# Nanobody substitutions against ribonuclease P protein component 1

A binding site built mostly from beta strands poses a mixed chemical problem. Hydrophobic side chains lie beside charged ones, and a binder has to cover the first kind without stripping the second of water and leaving them unpaired. The target here, ribonuclease P protein component 1 from Thermoprotei, presented such a surface to a 125-residue nanobody. All structures were computed, so every effect on binding is a prediction rather than a measurement.

Target sequence: MRRGSDNIYHHILIGLETEIISSTDPSLENIKGIVVDETARTLKIYSPDDNKIRIVSKIGTVFKFKIPETMEEIIVMGDRLLGRPGQRIKKVIRI

Starting nanobody: EVQLVESGGGLVQPGGSLRLSCAASGFIIEYVAVSWVRQAPGKGLEWIGRIRVGDIIDYNPSLKSLVTISRDNSKNTLYLQMNSLRAEDTATYYCAKAGHGSFFGPPSLSNLDYWGQGTTVTVSS

Predicted structure:
């Protein structure tokens, strides 16, 4: 259950605070929330600010995650998150 | 639209027990961090503890033996169980929601963006 910037690609993203930094869908930019579910190609994000759940494509989206174990914020290209934990390319972009 | 409503306060004898409730609306309590905070008469705010995603609970170490935090997600409600109450536990008890970016990490009262009105507990003979 320990998550860190070095192993985020191997871990479940559910439970992480996230912000959408950039998206091919501009209406998603700056949406803040928490990951509540994940598929191979999407993240389901709950935003408390507007009490909405959104299904967000990994492709074309840049995410910022806050890692609870290290308190680091990392920026991750969603294209690098394709697949489920254990099936992803191991690459970490640090802030 | 975000609201937090505390209830369950009242008069209790020293050594007694009390359970406080915090009913949340306008957000899903399961997916955020929510804290209990208290303020004794004439004193500053004291953070009691926090429950967050995955039922992870962090307690103020000085209060850990006296309190238990729990959550009922089907009722969107947070609880504070207090036992072995003492006169110094007399206070107004608040629940408060963390803002984004502060669901975990060091507790900070400044990162709590929505507060309830509080419920008063009096421990007296």
């Amino acid at each position: 259950m320990r998550r860190g910037s070095d192993n985020i690609y191997h871990h479940i993203l559910i439970g992480l605070e996230t912000e959408i930094i950039s998206s091919t869908d501009p209406s998603l930019e700056n949406i803040k929330g928490i990951v509540v579910d994940e598929t191979a190609r999407t993240l389901k994000i709950y935003s408390p600010d507007d009490n909405k759940i959104r299904i967000v494509s990994k492709i074309g989206t840049v995410f910022k995650f806050k890692i609870p174990e290290t308190m680091e914020e990392i920026i991750v290209m969603g294209d690098r998150l394709l697949g489920r934990p254990g099936q992803r390319i191991k690459k970490v972009i640090r802030i | 639209e975000v609201q937090l409503v505390e209830s369950g306060g009242g008069l209790v004898q020293p050594g007694g027990s009390l359970r406080l409730s915090c009913a949340a609306s306008g957000f899903i309590i399961e997916y955020v961090a929510v804290s209990w905070v208290r303020q004794a008469p004439g004193k500053g705010l004291e953070w009691i503890g926090r429950i967050r995603v995955g039922d992870i609970i962090d307690y103020n170490p000085s209060l850990k033996s006296l309190v238990t935090i729990s959550r009922d997600n089907s009722k969107n409600t947070l609880y504070l169980q207090m036992n072995s109450l003492r006169a110094e536990d007399t206070a107004t008890y608040y629940c408060a929601k963390a803002g984004h970016g502060s669901f975990f990490g060091p507790p900070s009262l400044s990162n709590l963006d929505y507060w309830g009105q509080g419920t008063t507990v009096t421990v007296s003979s």

In the starting model, the nanobody used all three of its binding loops. CDR1 lay against target V36, Y46 and P48, and CDR2 touched target I34. CDR3 spread around target E17, reaching target K32 and K66. Each mutant was made from the best design so far and compared with it.

1. F103N and G105L altered CDR3. Binder F103 had rested on target E17 and I34, with a backbone hydrogen bond to E17, while G105 had only grazed target M71. Predicted affinity fell sharply. The mutant could not be placed reliably on the target, so there were no new contacts to read. Either losing the aromatic ring or crowding a flexible glycine position could have been responsible.

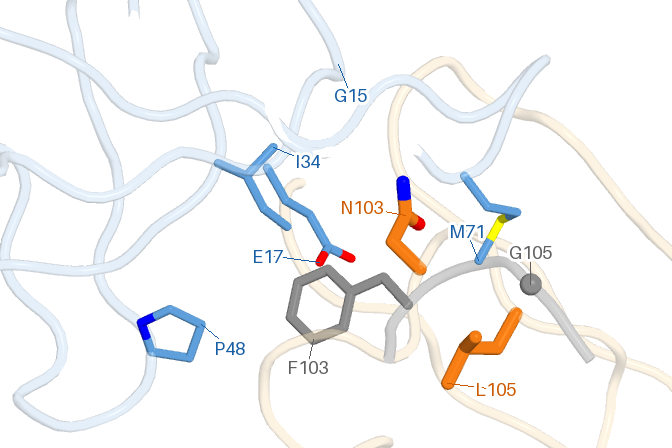
Close-up of F103N and G105L with target E17, I34 and M71, showing old side chains in gray, new ones in orange and target residues in blue. Only one of the repeated predictions is pictured each time, with dashes for its possible hydrogen bonds; the discussion ignores those that don't recur across predictions.

2. F103N was paired with F104T. Binder F103 had covered target E17 and I34, and F104 had lain across target E17, K66, P68 and M71. Predicted affinity rose, and both substitutions were carried forward. N103 kept the old contacts and added a hydrogen bond to E17, while T104 sat against P68. Elsewhere, binder V32 gained contact with target Y46, and binder V53 left target I34. Small polar residues probably suited this charged patch. The result also cast suspicion on G105L in mutant 1.

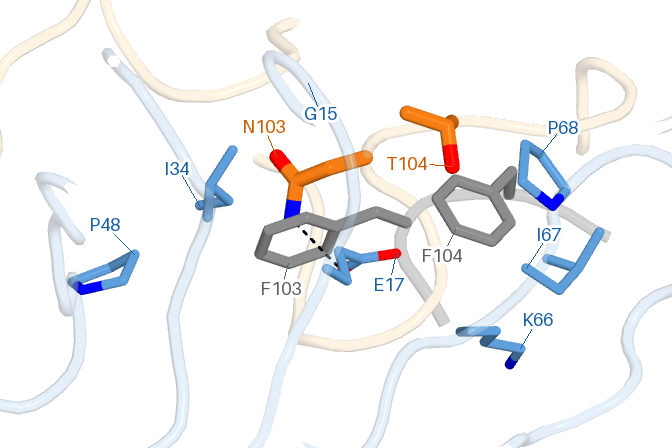
Close-up of F103N and F104T with target E17, I34, K66 and P68.

3. I28P and H100F changed CDR1 and CDR3 together. Binder I28 had touched target Y46 and I53, with a backbone hydrogen bond to Y46, and H100 had leaned on target E17 and K32. The result was a large fall in predicted affinity. F100 additionally reached target G33 and P48, and T104 reached target G15, but P28 lost the hydrogen bond and target I53, and binder V32 left P48. Proline restricts the backbone and lacks an amide hydrogen, which may have disturbed CDR1.

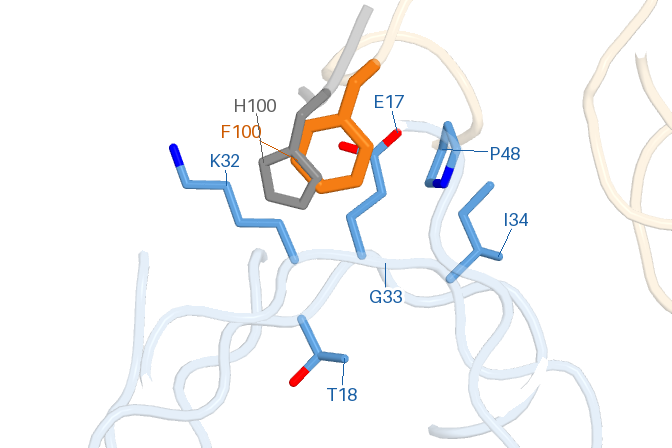
Close-up of H100F with target E17, K32, G33 and P48.

4. G105V and P106V replaced binder residues at the edge of the interface. Both had brushed target P68, and P106 had also brushed target M71. Predicted affinity fell. V105 settled against P68 and M71, and binder H100 gained a hydrogen bond to target E17, but V106 made no lasting contact. Those gains did not explain the fall. Glycine and proline often shape turns, and valines may have supported this loop less well.

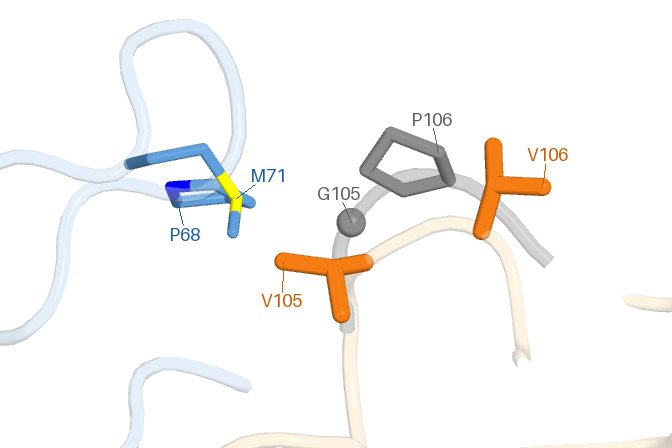
Close-up of G105V and P106V with target P68 and M71.

5. F27A and Y31D exchanged two aromatic residues of CDR1. Binder F27 had made glancing contact with target Y46 and N51, whereas Y31 had lain against target V36 and Y46. Predicted affinity fell steeply, and no dependable bound arrangement emerged. A charged aspartate was plausibly a poor match for that hydrophobic patch, although F27 may also have supported the loop from within.

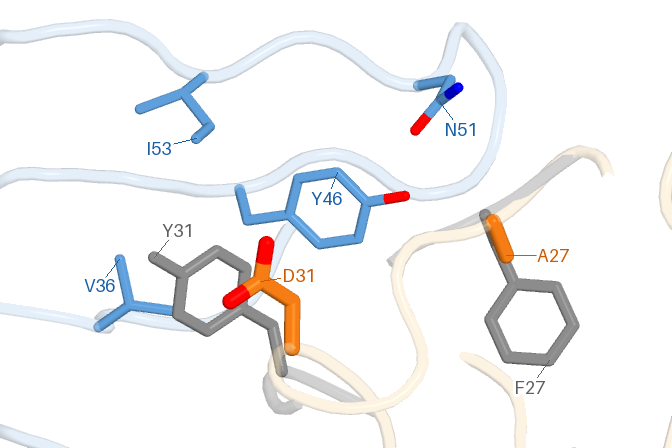
Close-up of F27A and Y31D, superimposed on the earlier design's pose, with target V36, Y46 and N51.

6. I28P was combined with Y31F. Binder I28 had contacted target Y46 and I53 and made a backbone hydrogen bond to Y46, while Y31 had covered target V36 and Y46. This mutant showed a large fall in predicted affinity, and its position on the target was uncertain. Y31F removed only a hydroxyl group, so the proline shared with mutant 3 was the likelier cause.

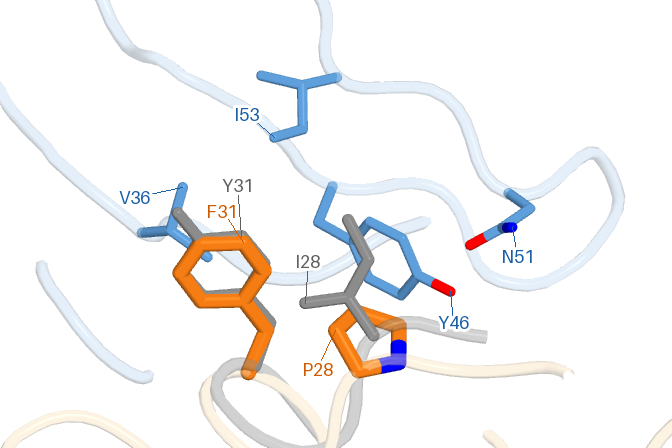
Close-up of I28P and Y31F with target V36, Y46 and I53.

7. H100Y and N103H enlarged two CDR3 side chains. Binder H100 had touched target E17 and K32, and N103 had touched target I34 and hydrogen-bonded to E17. Predicted affinity fell. Y100 retained only K32, while H103 kept its packing and backbone bond but lost the side-chain hydrogen bond. A poorer fit around E17 was a reasonable explanation, and either substitution could have contributed.

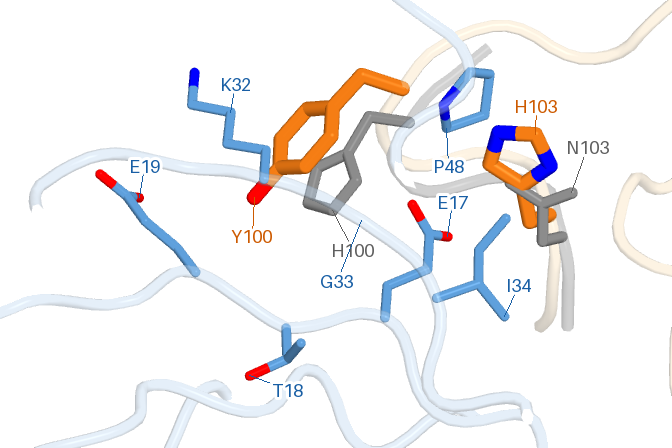
Close-up of H100Y and N103H with target E17, K32 and I34.

8. I28V and Y31L kept CDR1 hydrophobic while changing its shape. Binder I28 had rested on target Y46 and I53, and Y31 on target V36 and Y46. Predicted affinity fell by a wide margin. V28 kept its packing and backbone bond to Y46 but no longer reached target I53, and L31 touched the same residues as the tyrosine. So small a change in contacts hardly explained the size of the fall. Perhaps a flat ring at binder position 31 fitted more closely than a branched chain.

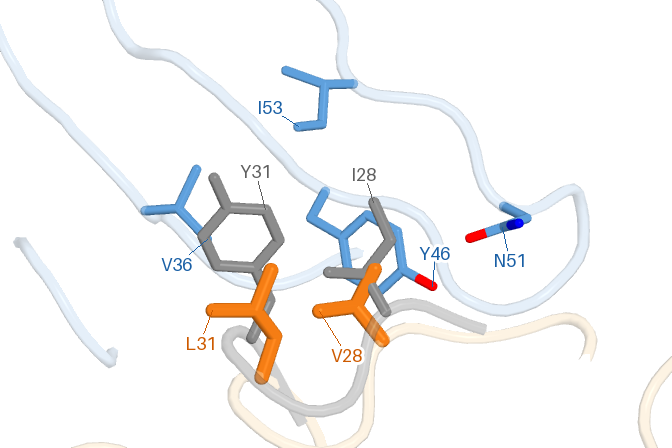
Close-up of I28V and Y31L with target V36, Y46 and I53.

9. G99K and G101E introduced opposite charges into CDR3. Binder G99 had scarcely touched target E17, while G101 had formed a backbone hydrogen bond to it. A steep fall in predicted affinity followed, with no trustworthy model of the complex. The glycines may have let the backbone approach E17 closely, and the new glutamate could also have been repelled by it.

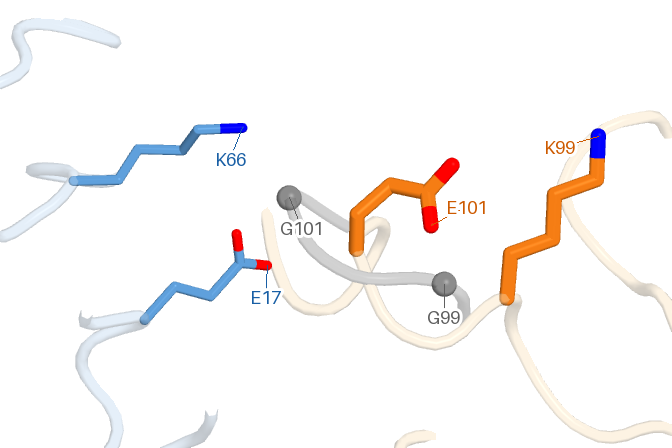
Close-up of G99K and G101E with target E17 and K66.

10. G26P and G99H replaced glycines in separate loops. Binder G26 had lightly touched target N51, as G99 had target E17. Predicted affinity fell sharply, and the binding geometry was unresolved. Neither glycine had much contact to lose, which suggested an effect on loop shape, since glycine can adopt backbone angles that other residues resist.

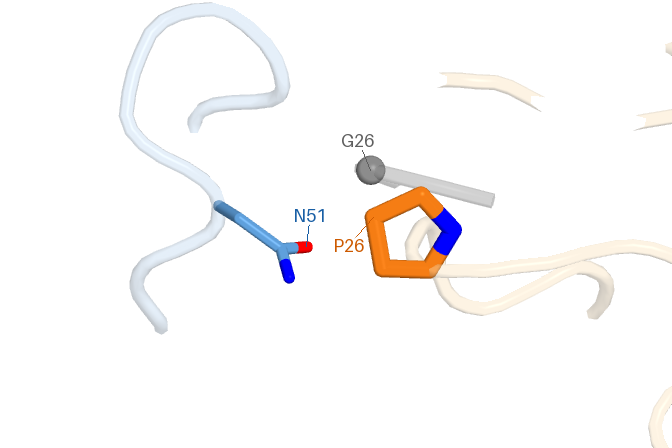
Close-up of G26P with target N51.

11. I28W and G99Y brought in aromatic side chains. Binder I28 had sat against target Y46 and I53, and G99 had grazed target E17. The fall in predicted affinity was large, and the mutant had no convincing placement. Tryptophan may have been too bulky beside Y46, but this result, like the previous two, was also consistent with a need for glycine at binder position 99.

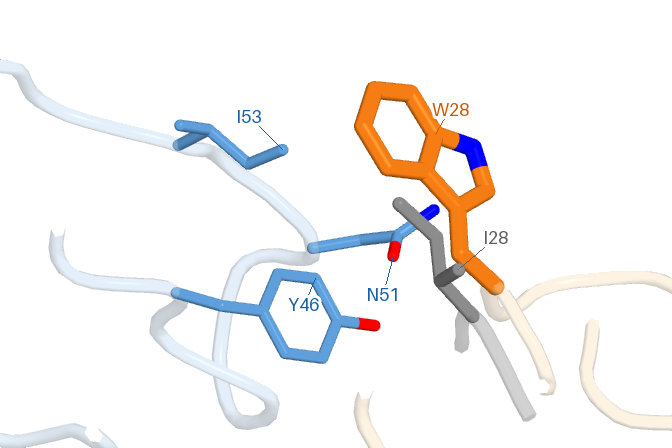
Close-up of I28W with target Y46, N51 and I53.

12. Y31F was combined with V53I in CDR2. Binder Y31 had covered target V36 and Y46, and binder V53 had touched target G15. Predicted affinity rose, making this the best design so far. F31 kept the tyrosine's contacts, and the new isoleucine reached target I34 and V36 as well as G15. Binder P106 gained contact with target M71, while binder I28 lost the target's own I53. Fuller hydrophobic coverage probably helped, though neither substitution was tested alone. That F31 was accepted here strengthened the case against proline in mutant 6.

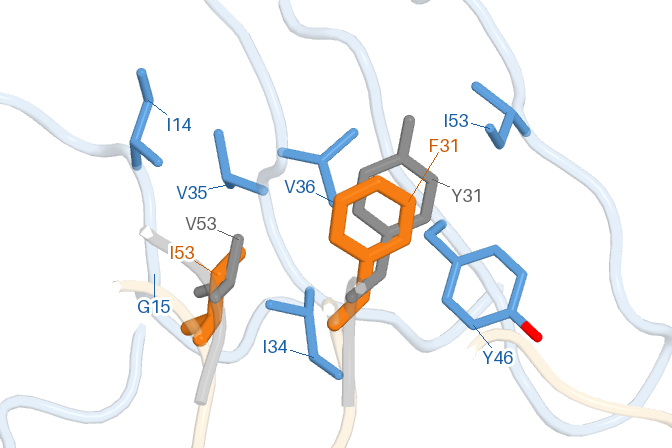
Close-up of Y31F and V53I with target G15, I34, V36 and Y46.

13. G99H and G101H placed histidines in CDR3. Binder G99 had skimmed target E17, and G101 had made backbone hydrogen bonds to target E17 and K66. Predicted affinity fell heavily, and the model was too uncertain to assign contacts. Largely neutral side chains had now fared like the charged pair in mutant 9, so crowding or backbone strain seemed a better explanation than charge alone.

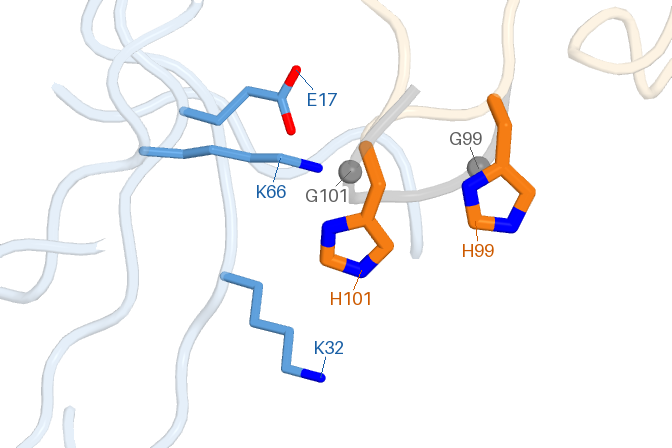
Close-up of G99H and G101H with target E17, K32 and K66.

14. G26N and I53F altered CDR1 and CDR2. Binder G26 had brushed target P48 and N51, while binder I53 had lain on target G15, I34 and V36. The pair brought a rise in predicted affinity, and both substitutions were kept. N26 only grazed N51. F53 retained G15 and V36 and exchanged I34 for target I14. Its broad ring may have covered this nonpolar patch better, although a contribution from N26 could not be excluded.

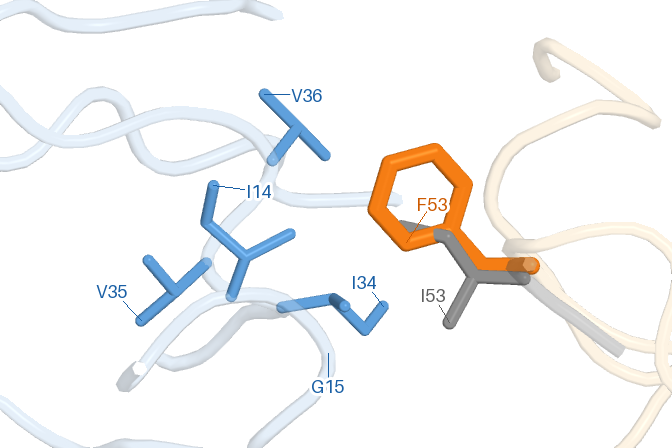
Close-up of I53F with target I14, G15, I34 and V36.

15. V32L and S102K lengthened two side chains. Binder V32 had nestled against target Y46 and P48, and S102 had made a backbone hydrogen bond to target E17. Predicted affinity fell. Both new residues preserved those contacts, but K102 brought a positive charge close to target K66. Binder H100 also drew away from E17, and T104 lost the hydrogen bonds it had by then formed with that glutamate. Repulsion between the lysines may have shifted CDR3, while the effect of L32 remained unclear.

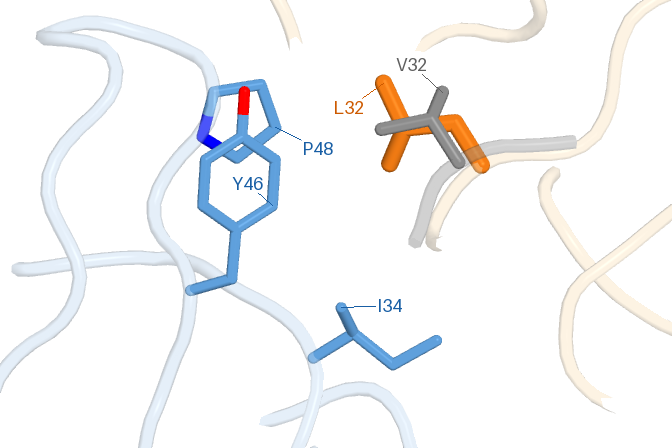
Close-up of V32L with target I34, Y46 and P48.

16. F53S and S102V made one position polar and another nonpolar. Binder F53 had covered target I14, G15 and V36, and S102 had bonded through the backbone to target E17. Predicted affinity fell greatly, and no clear binding mode remained. Serine probably left the hydrophobic patch exposed, and the branched valine may have distorted the backbone beside E17.

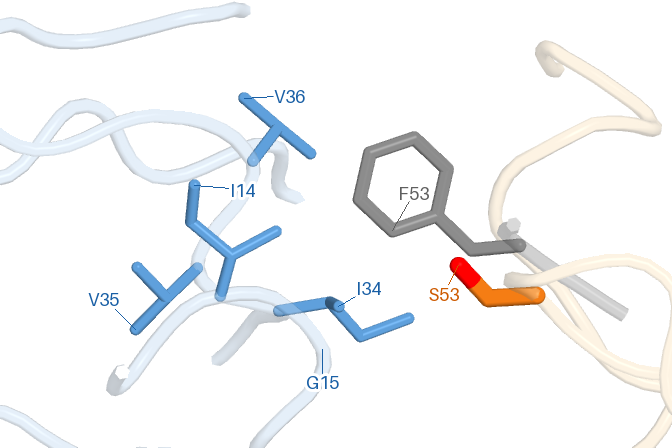
Close-up of F53S with target I14, G15 and V36.

17. H100E and G101K put opposite charges side by side. Binder H100 had rested on target E17, K32 and G33, and G101 had made backbone hydrogen bonds to target E17 and K66. There was a large fall in predicted affinity. E100 formed a salt bridge with K32 but sat near the negative charge of target D49, and binder N26 gained a backbone bond to target N51. Meanwhile, E17 lost its packing against position 100, its backbone bond to position 101 and its side-chain bond to N103. These losses and the repulsion apparently outweighed the gains.

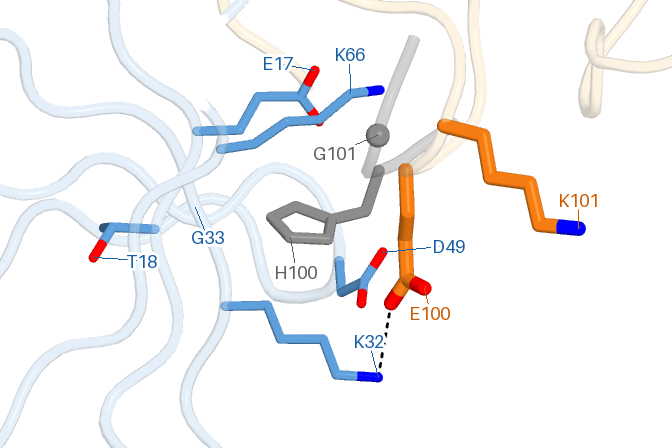
Close-up of H100E and G101K with target E17, K32, D49 and K66.

18. G99K and G105L replaced the glycines flanking the central stretch of CDR3. Binder G99 had made faint contact with target E17, and G105 with target P68. Predicted affinity fell sharply. Neither new side chain found a steady partner. Binder F53 picked up target I34, but N103 lost its packing on E17 and I34 and its backbone bond to E17. Changes this far from the substituted positions suggested that the loop had been reshaped.

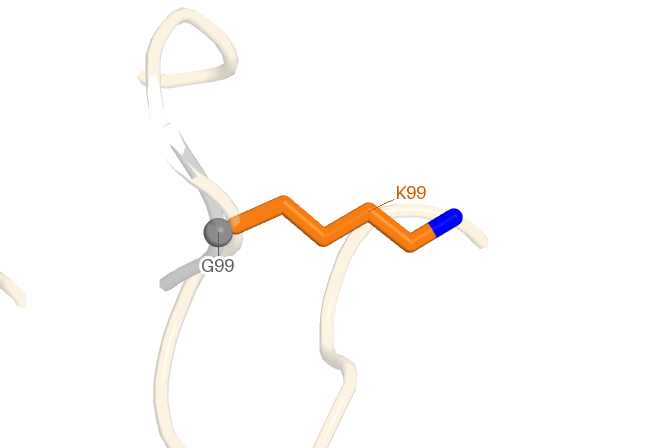
Close-up of G99K, with no target residue near enough to be drawn.

The best design overall was mutant 14, whose predicted affinity was far above that of the starting nanobody. It differed from the start by G26N, Y31F, V53F (by way of isoleucine), F103N and F104T.

Final nanobody: EVQLVESGGGLVQPGGSLRLSCAASNFIIEFVAVSWVRQAPGKGLEWIGRIRFGDIIDYNPSLKSLVTISRDNSKNTLYLQMNSLRAEDTATYYCAKAGHGSNTGPPSLSNLDYWGQGTTVTVSS

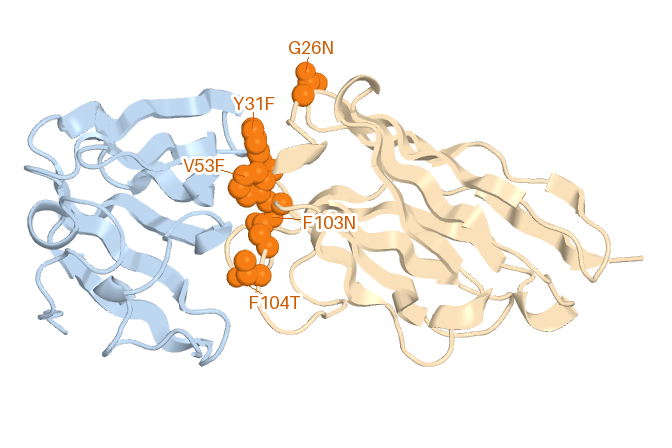
The whole final complex, with the target in pale blue, the binder in pale orange and the side chains that differ from the start as orange spheres.

The final interface was modelled with confidence, though the paired substitutions left each positional preference an inference. Around target E17, the predictions favored a compact, polar CDR3. Binder G101, S102, N103 and T104 all made backbone hydrogen bonds to this glutamate, and the asparagine and threonine added side-chain bonds. G101 also bonded to target K66. On either side, binder H100 lay against target E17, K32 and G33, and binder P106 against target M71.

Over the nonpolar part of the site, the predictions favored hydrophobic side chains of particular shapes. Binder I28 and V32 sat against target Y46, an aromatic ring at binder position 31 spanned target V36 and Y46, and a large hydrophobic residue at binder position 53 covered target I14, G15 and V36.

The predictions disfavored mutants with proline at binder position 26 or 28, a nonaromatic residue at 31, serine at 53, or like charges near target K66 or D49. Every mutant that replaced binder G99, G101 or G105 also lost predicted affinity, so the favored binder kept these glycines, even where they made little contact of their own.